# Editing a nanobody against a Streptomyces helix-turn-helix protein

The target is a helix-turn-helix domain-containing protein from Streptomyces.

Target sequence: MSGGEERGDDMIEALNAAMSGVQDSDLPAPADRARIRKASGLNQDAFGKILKVSRLSISMWEQGKTEPSGHNRQEYIKALRHIADVRGIPWTLTDH

Starting nanobody (VHH) sequence: EVQLVESGGGLVRAGGSLRLSCAASLRSFWFFIRRVGWFRQDPGKEREFVAAILASNGRTSYPDSVKGRFTISKDNARNAVYLQMNNLKPEDTAVYYCAVDTLFSSLGDQYAYWGQGTQVTVSS

The predicted pose of the binder on its target:
């Protein structure tokens, strides 16, 4: 019985842990961003639709021509981390 | 823009069954789902929660009004979510909406994506 409420709180706990674990320094290099997105099977347009940003934004971030900031940066890191975790792929393969 | 589409609604006699389906216009969208919910609404009334399923562990939730009669399920292979509605009653008549929360939603219970709804009508 008590486990049910705690399991309802499991979702809240998981969400809190995800938010506390997201750091600005976690964004990988531009080439790694593209590699991780491609592992999801999503093209730039589809990925942008999910993150509620333009395809151009995704393209520019993957080329290193611009960098995401604020809310967009946090959401982008979450998406890339999720893909890397689910697909079991390395976060970085690219040198500086 | 990602769109949700419900199907399976219709007219059914009291005591009957219906199975609603929810699909996304972008199949990869399901990859990022945190939870899926079903809601229903009569004209002029507040939207009522009907069922939810957590993507992470498959845990389900129902209000007392439908518990034991309605079952939400997720088919990962088909990227679809279903609501099986058994022993339907006239008071179950409503427009049914599927709604989705993603891993990217702000903390809270707001569902960010909603379907257009499907009518369920239960006659005496």
């Amino acid at each position: 019985m008590s486990g049910g409420e705690e399991r309802g709180d499991d979702m809240i706990e998981a969400l809190n842990a995800a938010m506390s674990g997201v750091q600005d320094s976690d964004l990988p290099a531009p080439a790694d961003r593209a590699r991780i997105r491609k592992a999801s099977g999503l093209n730039q347009d589809a990925f942008g639709k999910i993150l509620k940003v333009s395809r151009l934004s995704i393209s520019m971030w993957e080329q290193g021509k611009t960098e995401p900031s604020g809310h967009n940066r946090q959401e982008y890191i979450k998406a890339l981390r999720h893909i890397a975790d689910v697909r079991g792929i390395p976060w970085t393969l690219t040198d500086h | 823009e990602v769109q949700l589409v419900e199907s399976g609604g219709g007219l059914v006699r009291a005591g009957g069954s219906l199975r609603l389906s929810c699909a996304a216009s972008l199949r990869s969208f399901w990859f990022f789902i945190r939870r899926v919910g079903w809601f229903r609404q009569d004209p002029g009334k507040e939207r009522e929660f009907v069922a939810a399923i957590l993507a992470s562990n498959g845990r389900t939730s129902y209000p007392d009004s439908v518990k034991g009669r309605f079952t939400i399920s997720k088919d990962n292979a088909r990227n679809a979510v279903y609501l099986q509605m058994n022993n339907l009653k006239p008071e179950d008549t409503a427009v049914y909406y599927c709604a989705v929360d993603t891993l990217f939603s702000s903390l809270g219970d707001q569902y960010a994506y909603w379907g257009q709804g499907t009518q369920v009508t239960v006659s005496s």

All structures and effects on binding described here are computed, and none has been measured.

## The phenylalanines of CDR1

Step 1 makes the edit Phe31Tyr in the nanobody's CDR1 (residues are numbered sequentially along each chain). The starting design, which is the current lead, has no reliable placement on the target, so the partners of Phe31 are unknown. The edit is predicted to diminish binding and is dropped. Tyrosine adds a hydroxyl to the ring, but the variant's placement is also uncertain, so no contact explains the loss.

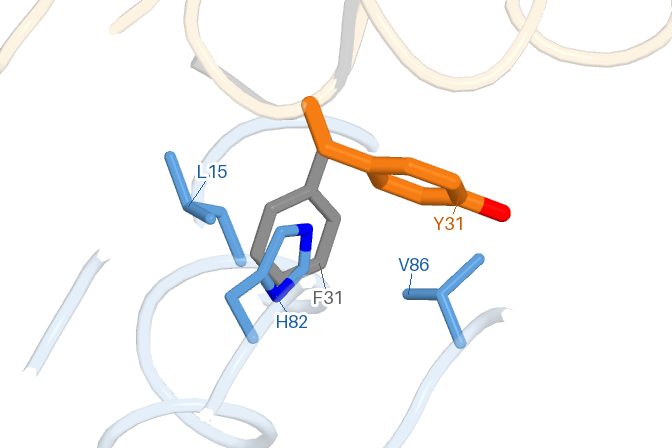
Phe31Tyr with target Leu15, His82 and Val86, the old binder laid onto the new pose; in close-ups the old side chain is gray, the new one orange and target residues blue. In every panel, a dashed line is a polar contact in that particular model; a bond that most other predictions lack is treated as absent in the text.

Step 2 tries Phe32Ile at the neighboring position, whose contacts are equally unclear. The modelled interface deteriorates, and Phe32 stays. Isoleucine is hydrophobic too, so the size or flat shape of the ring may matter, though there is no trustworthy pose to confirm this.

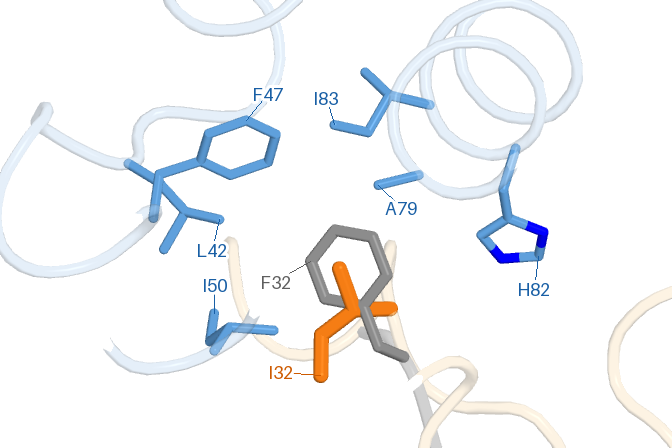
Phe32Ile with target Leu42, Phe47, Ile50, Ala79, His82 and Ile83.

Step 3 combines Phe32Val with Leu54Lys in CDR2, neither position having known partners. Together they are predicted to diminish binding, and both are discarded. One edit shrinks a hydrophobic side chain and the other introduces a positive charge, and their effects cannot be separated.

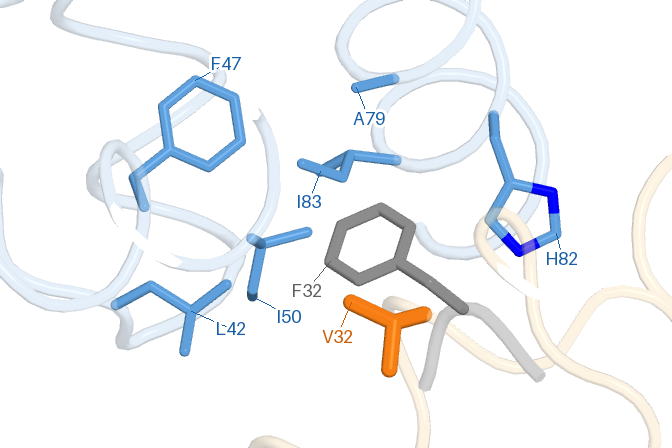
Phe32Val with target Leu42, Phe47, Ile50, Ala79, His82 and Ile83.

## The CDR2 loop

Step 4 makes the single edit Leu54Met, still without a clear view of what the leucine touches. The modelled interface is about as good as before, so the current lead stands. Methionine is a more flexible hydrophobic residue of similar size, and it leaves the pose unsettled.

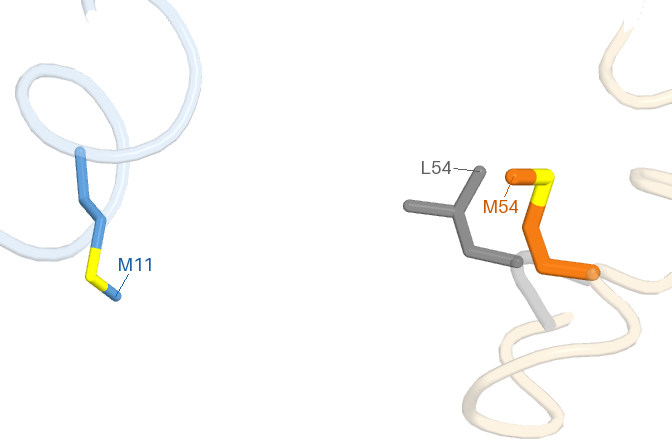
Leu54Met with target Met11.

Step 5, Arg59Met, removes a positive charge that has no established partner on the target. Predicted binding is essentially unchanged, and the edit is not adopted. The pose remains uncertain, but the result suggests that this charge contributes little in the starting design.

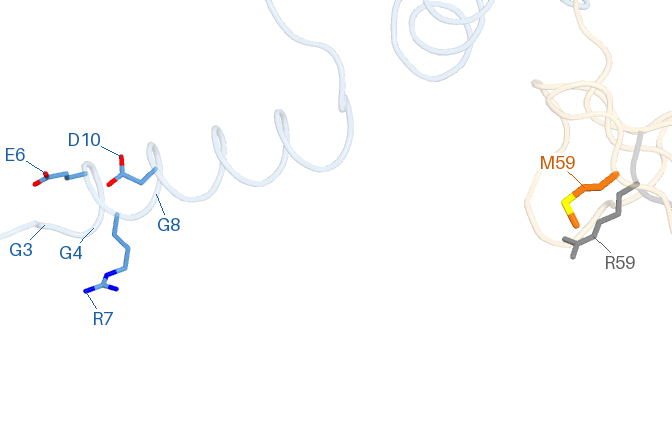
Arg59Met with target Gly3, Gly4, Glu6, Arg7, Gly8 and Asp10.

## Side chains across CDR1 and CDR3

Step 6 returns to CDR1 with Phe32Tyr, adding a hydroxyl to a ring whose surroundings are still undefined. The modelled interface deteriorates, so phenylalanine is retained. No dependable contacts emerge, though one possibility is that this position needs a ring with no polar tip.

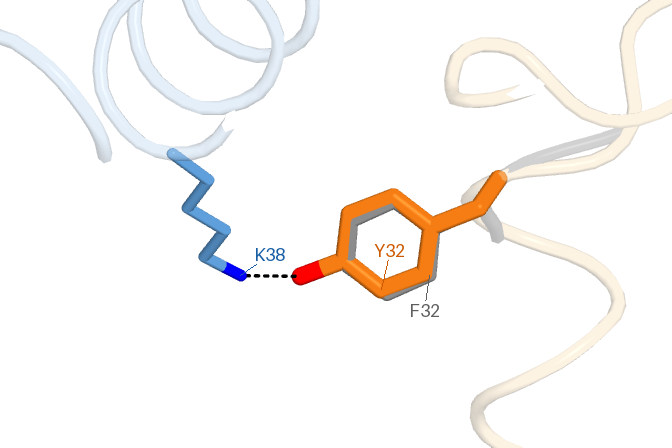
Phe32Tyr with target Lys38, the old binder laid onto the new pose.

Step 7, Leu26Gly, removes a CDR1 side chain that has no assigned contacts. This is predicted to diminish binding, and Leu26 remains. Glycine both takes away hydrophobic surface and loosens the backbone. Either could be responsible, and the uncertain pose cannot distinguish them.

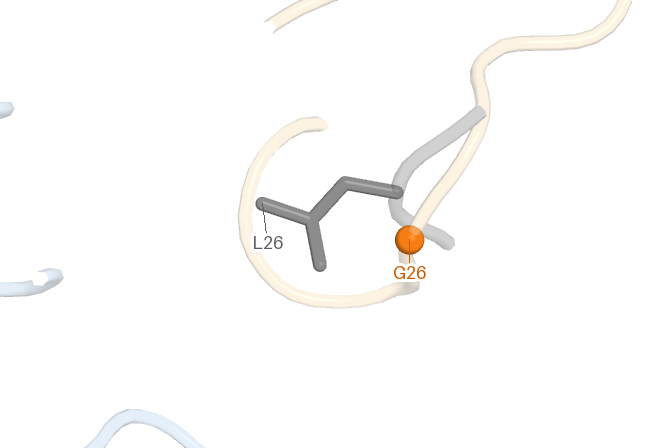
Leu26Gly, with the old binder laid onto the new pose and no target residue near enough to draw.

Step 8 moves to CDR3 with Phe104His, where the old ring's partners are likewise unknown. The modelled interface deteriorates and the edit is set aside. Histidine is smaller and more polar, so a loss of hydrophobic surface is a plausible cause, although the variant cannot be placed reliably.

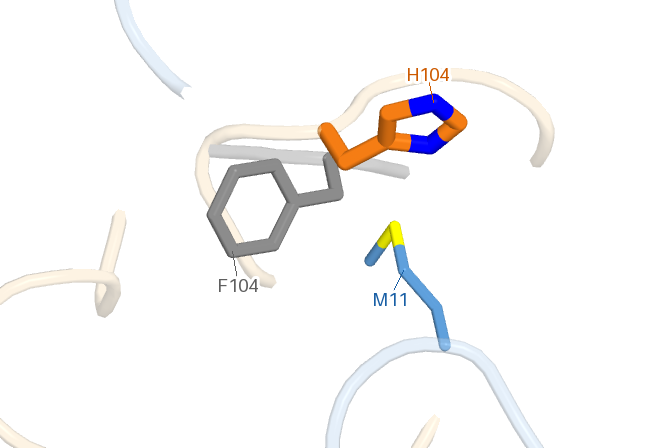
Phe104His with target Met11, the old binder laid onto the new pose.

Step 9 pairs Leu26Ala with Phe31Trp, shrinking one CDR1 side chain and enlarging another, both without defined contacts. The pair is predicted to diminish binding, and neither edit is carried forward. With two changes and no settled pose, the loss cannot be assigned to either.

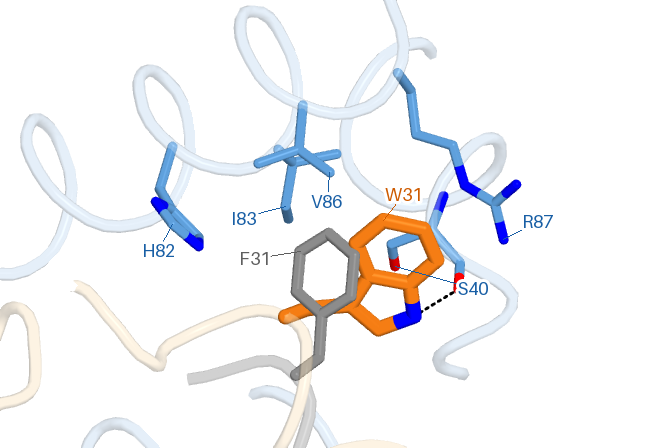
Phe31Trp with target Ser40, His82, Ile83, Val86 and Arg87.

Step 10 tries Phe104Tyr, keeping the CDR3 ring, whose contacts are unresolved, and adding a hydroxyl. Relative to the current lead the modelled interface deteriorates, so Phe104 stays. Contacts offer no explanation, but histidine and tyrosine both add polarity, which suggests a preference for a nonpolar ring here.

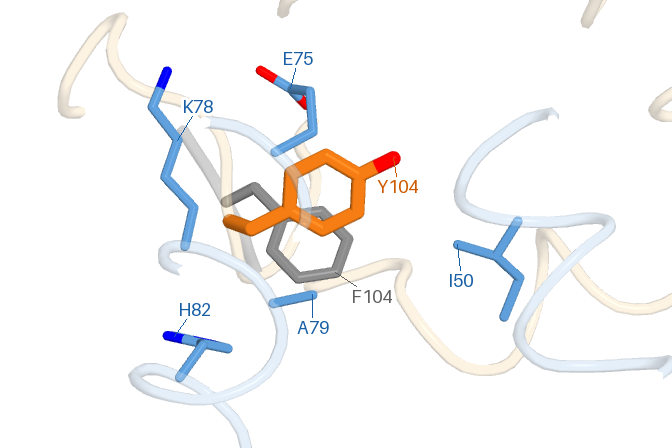
Phe104Tyr with target Ile50, Glu75, Lys78, Ala79 and His82, the old binder laid onto the new pose.

Step 11 pairs Ser28Gly with Phe31Leu, shrinking two CDR1 residues that have no defined contacts. The combination is predicted to boost binding greatly, and it becomes the current lead.

The nanobody now has a credible pose. Its Leu31 packs against target Ser40 and Val86, and its backbone at that position hydrogen-bonds to target His82. Gly28 only grazes target Leu42 and Ile50. Glycine may let the loop bend or approach the target in a way that serine hinders, while leucine may fit where a ring is too bulky. This step alone cannot divide the credit.

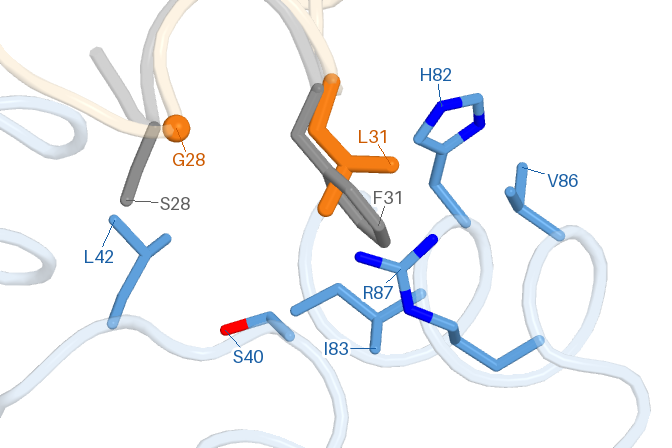
Phe31Leu and Ser28Gly with target Ser40, Leu42, His82, Ile83, Val86 and Arg87, the old binder laid onto the new pose.

## CDR1 and the surface around target Ile50

Step 12 applies Phe32Ile to the new lead, in which Phe32 nestles among target Leu42, Ile50, Ala79, His82 and Ile83. The modelled interface deteriorates sharply, and the edit is rejected. The variant no longer has a reliable pose. The ring probably spans this largely hydrophobic patch in a way that a shorter, branched side chain cannot.

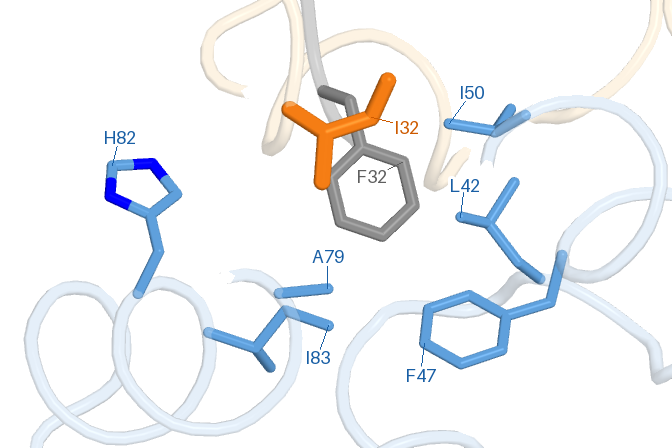
Phe32Ile with target Leu42, Phe47, Ile50, Ala79, His82 and Ile83.

Step 13, Gly28Thr, adds a side chain where glycine makes only glancing contact with target Leu42 and Ile50. It is predicted to diminish binding severely, so Gly28 is kept. The placement becomes uncertain again. Threonine may crowd the target or restrict the loop's backbone, a reminder that light contact need not mean spare room.

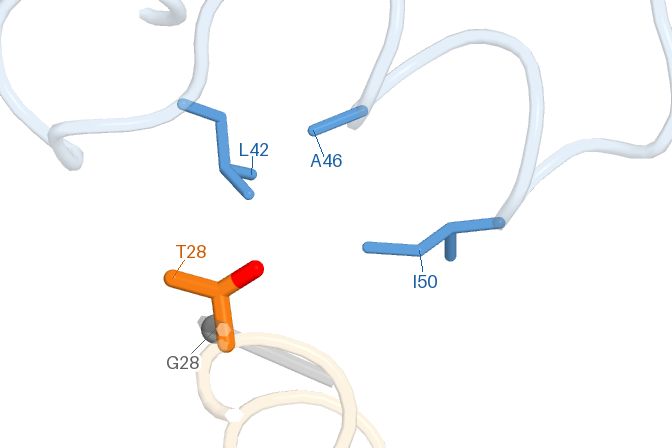
Gly28Thr with target Leu42, Ala46 and Ile50.

Step 14 makes the edit Leu26Val, shortening a side chain that rests on Ala46 and Ile50 in a target helix. The modelled interface improves, and Val26 joins the current lead.

Valine keeps both contacts and adds target Lys49. Elsewhere, the nanobody's framework residue Val2 now packs against target Ile50, while Leu31 loses its contact with target Ser40. A compact hydrophobic residue may let this side of the nanobody sit closer to the helix. Smaller is not always better, however: in the starting design, glycine fares worse than leucine, as does alanine when paired with Phe31Trp.

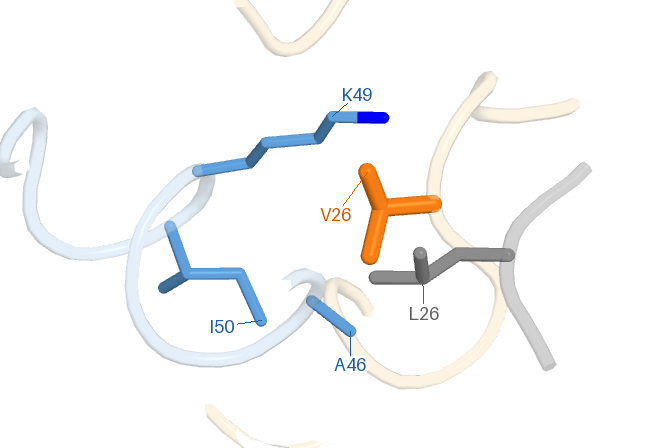
Leu26Val with target Ala46, Lys49 and Ile50.

Step 15, Gly28Ser, restores the starting residue where glycine brushes target Leu42 and Ile50. The modelled interface deteriorates markedly, and glycine stays.

Ser28 packs against target Leu42, and the nanobody's Phe104 gains a contact with target Lys78, so the contacts do not explain the loss. Since serine and threonine both do poorly, the loop may need a backbone shape that glycine adopts most easily. This reversal also isolates one edit from step 11, showing that Gly28 matters even when Leu31 is present.

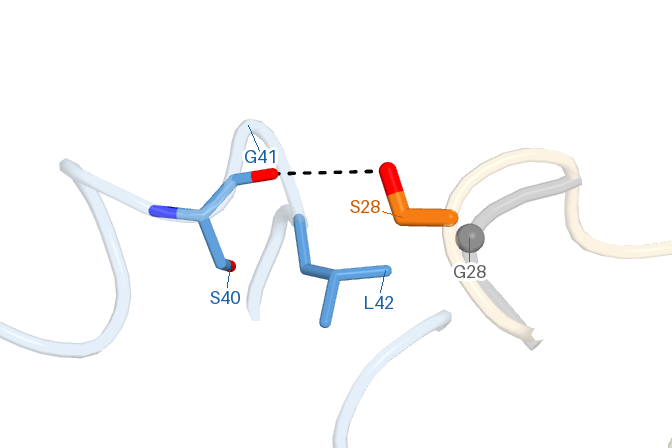
Gly28Ser with target Ser40, Gly41 and Leu42.

Step 16 tries Phe32Thr on the ring that contacts target Leu42, Ile50, Ala79, His82 and Ile83. The edit is predicted to diminish binding greatly and is discarded. No dependable pose remains. Threonine is both smaller and more polar, and the results at this position together suggest that the patch needs a large, flat, nonpolar partner.

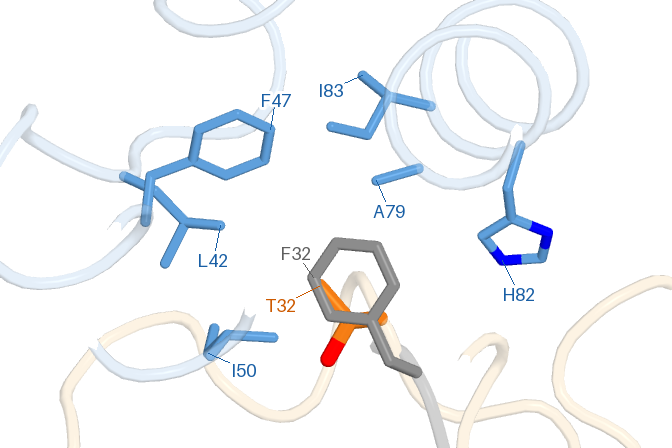
Phe32Thr with target Leu42, Phe47, Ile50, Ala79, His82 and Ile83.

## Around target His82

Step 17 makes the edit Leu103Ile in CDR3, where the leucine lies against target His82. The change is predicted to boost binding, and Ile103 enters the current lead. Isoleucine touches the same histidine, so no new partner accounts for the gain. Branching closer to the backbone may steady the loop or give a snugger fit against the ring.

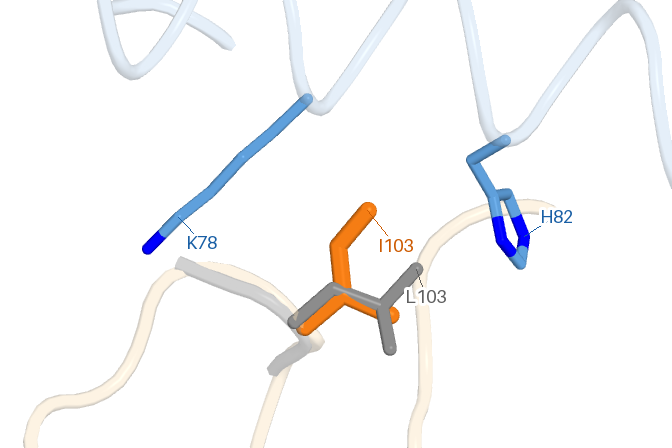
Leu103Ile with target Lys78 and His82.

Step 18 tries Leu31Arg. In the current lead, Leu31 touches target Ser40 once more, along with Val86, and its backbone hydrogen-bonds to target His82. The modelled interface deteriorates steeply, so leucine is retained.

Arginine keeps the Ser40 packing and the His82 bond, and adds a hydrogen bond to the backbone of target Ser40. However, it loses the Val86 contact and brings its positive charge close to target Arg87. Repulsion and lost hydrophobic packing probably outweigh the extra bond.

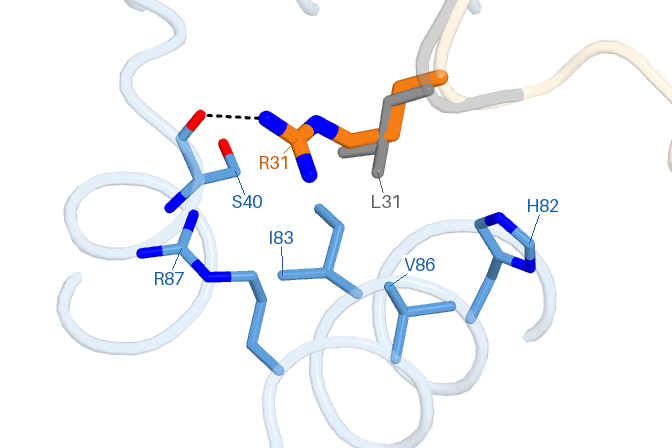
Leu31Arg with target Ser40, His82, Ile83, Val86 and Arg87.

## The interface as a whole

The best design carries Leu26Val, Ser28Gly, Phe31Leu and Leu103Ile. It is predicted to bind far better than the starting nanobody, and its interface is modelled with confidence.

Final sequence: EVQLVESGGGLVRAGGSLRLSCAASVRGFWLFIRRVGWFRQDPGKEREFVAAILASNGRTSYPDSVKGRFTISKDNARNAVYLQMNNLKPEDTAVYYCAVDTIFSSLGDQYAYWGQGTQVTVSS

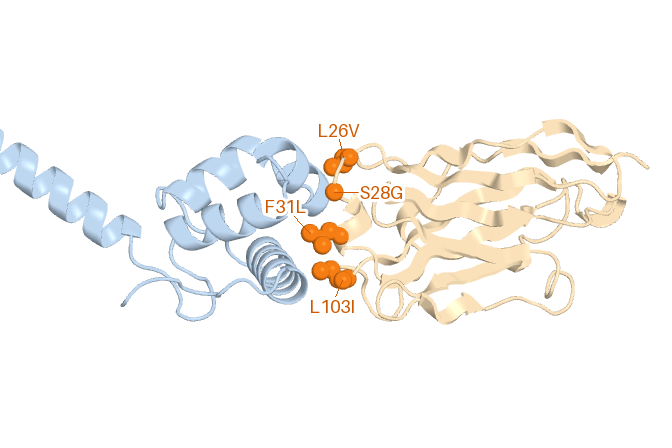
The whole final complex, with the target pale blue, the nanobody pale orange and the side chains that differ from the start as orange spheres.

The predictions favor a mostly hydrophobic binding surface built from CDR1 and CDR3, with two phenylalanines at its center. The nanobody's Phe32 sits among target Leu42, Phe47, Ile50, Ala79, His82 and Ile83, while Phe104 lies against target Ile50, Leu51, Glu75, Lys78 and Ala79.

Around these rings, the predictions favor aliphatic side chains. Val26 meets target Ala46, Lys49 and Ile50, with framework Val2 also reaching Ile50. Ile103 rests on target His82. Leu31 covers target Ser40 and Val86 while its backbone bonds to His82. At position 28 they favor glycine, even though it makes little contact.

The clearest things to avoid are a smaller side chain at position 32, serine or threonine at 28, and a positive charge at 31 beside target Arg87. More polar rings at 32 and 104 are also disfavored, though that evidence comes from designs with uncertain poses.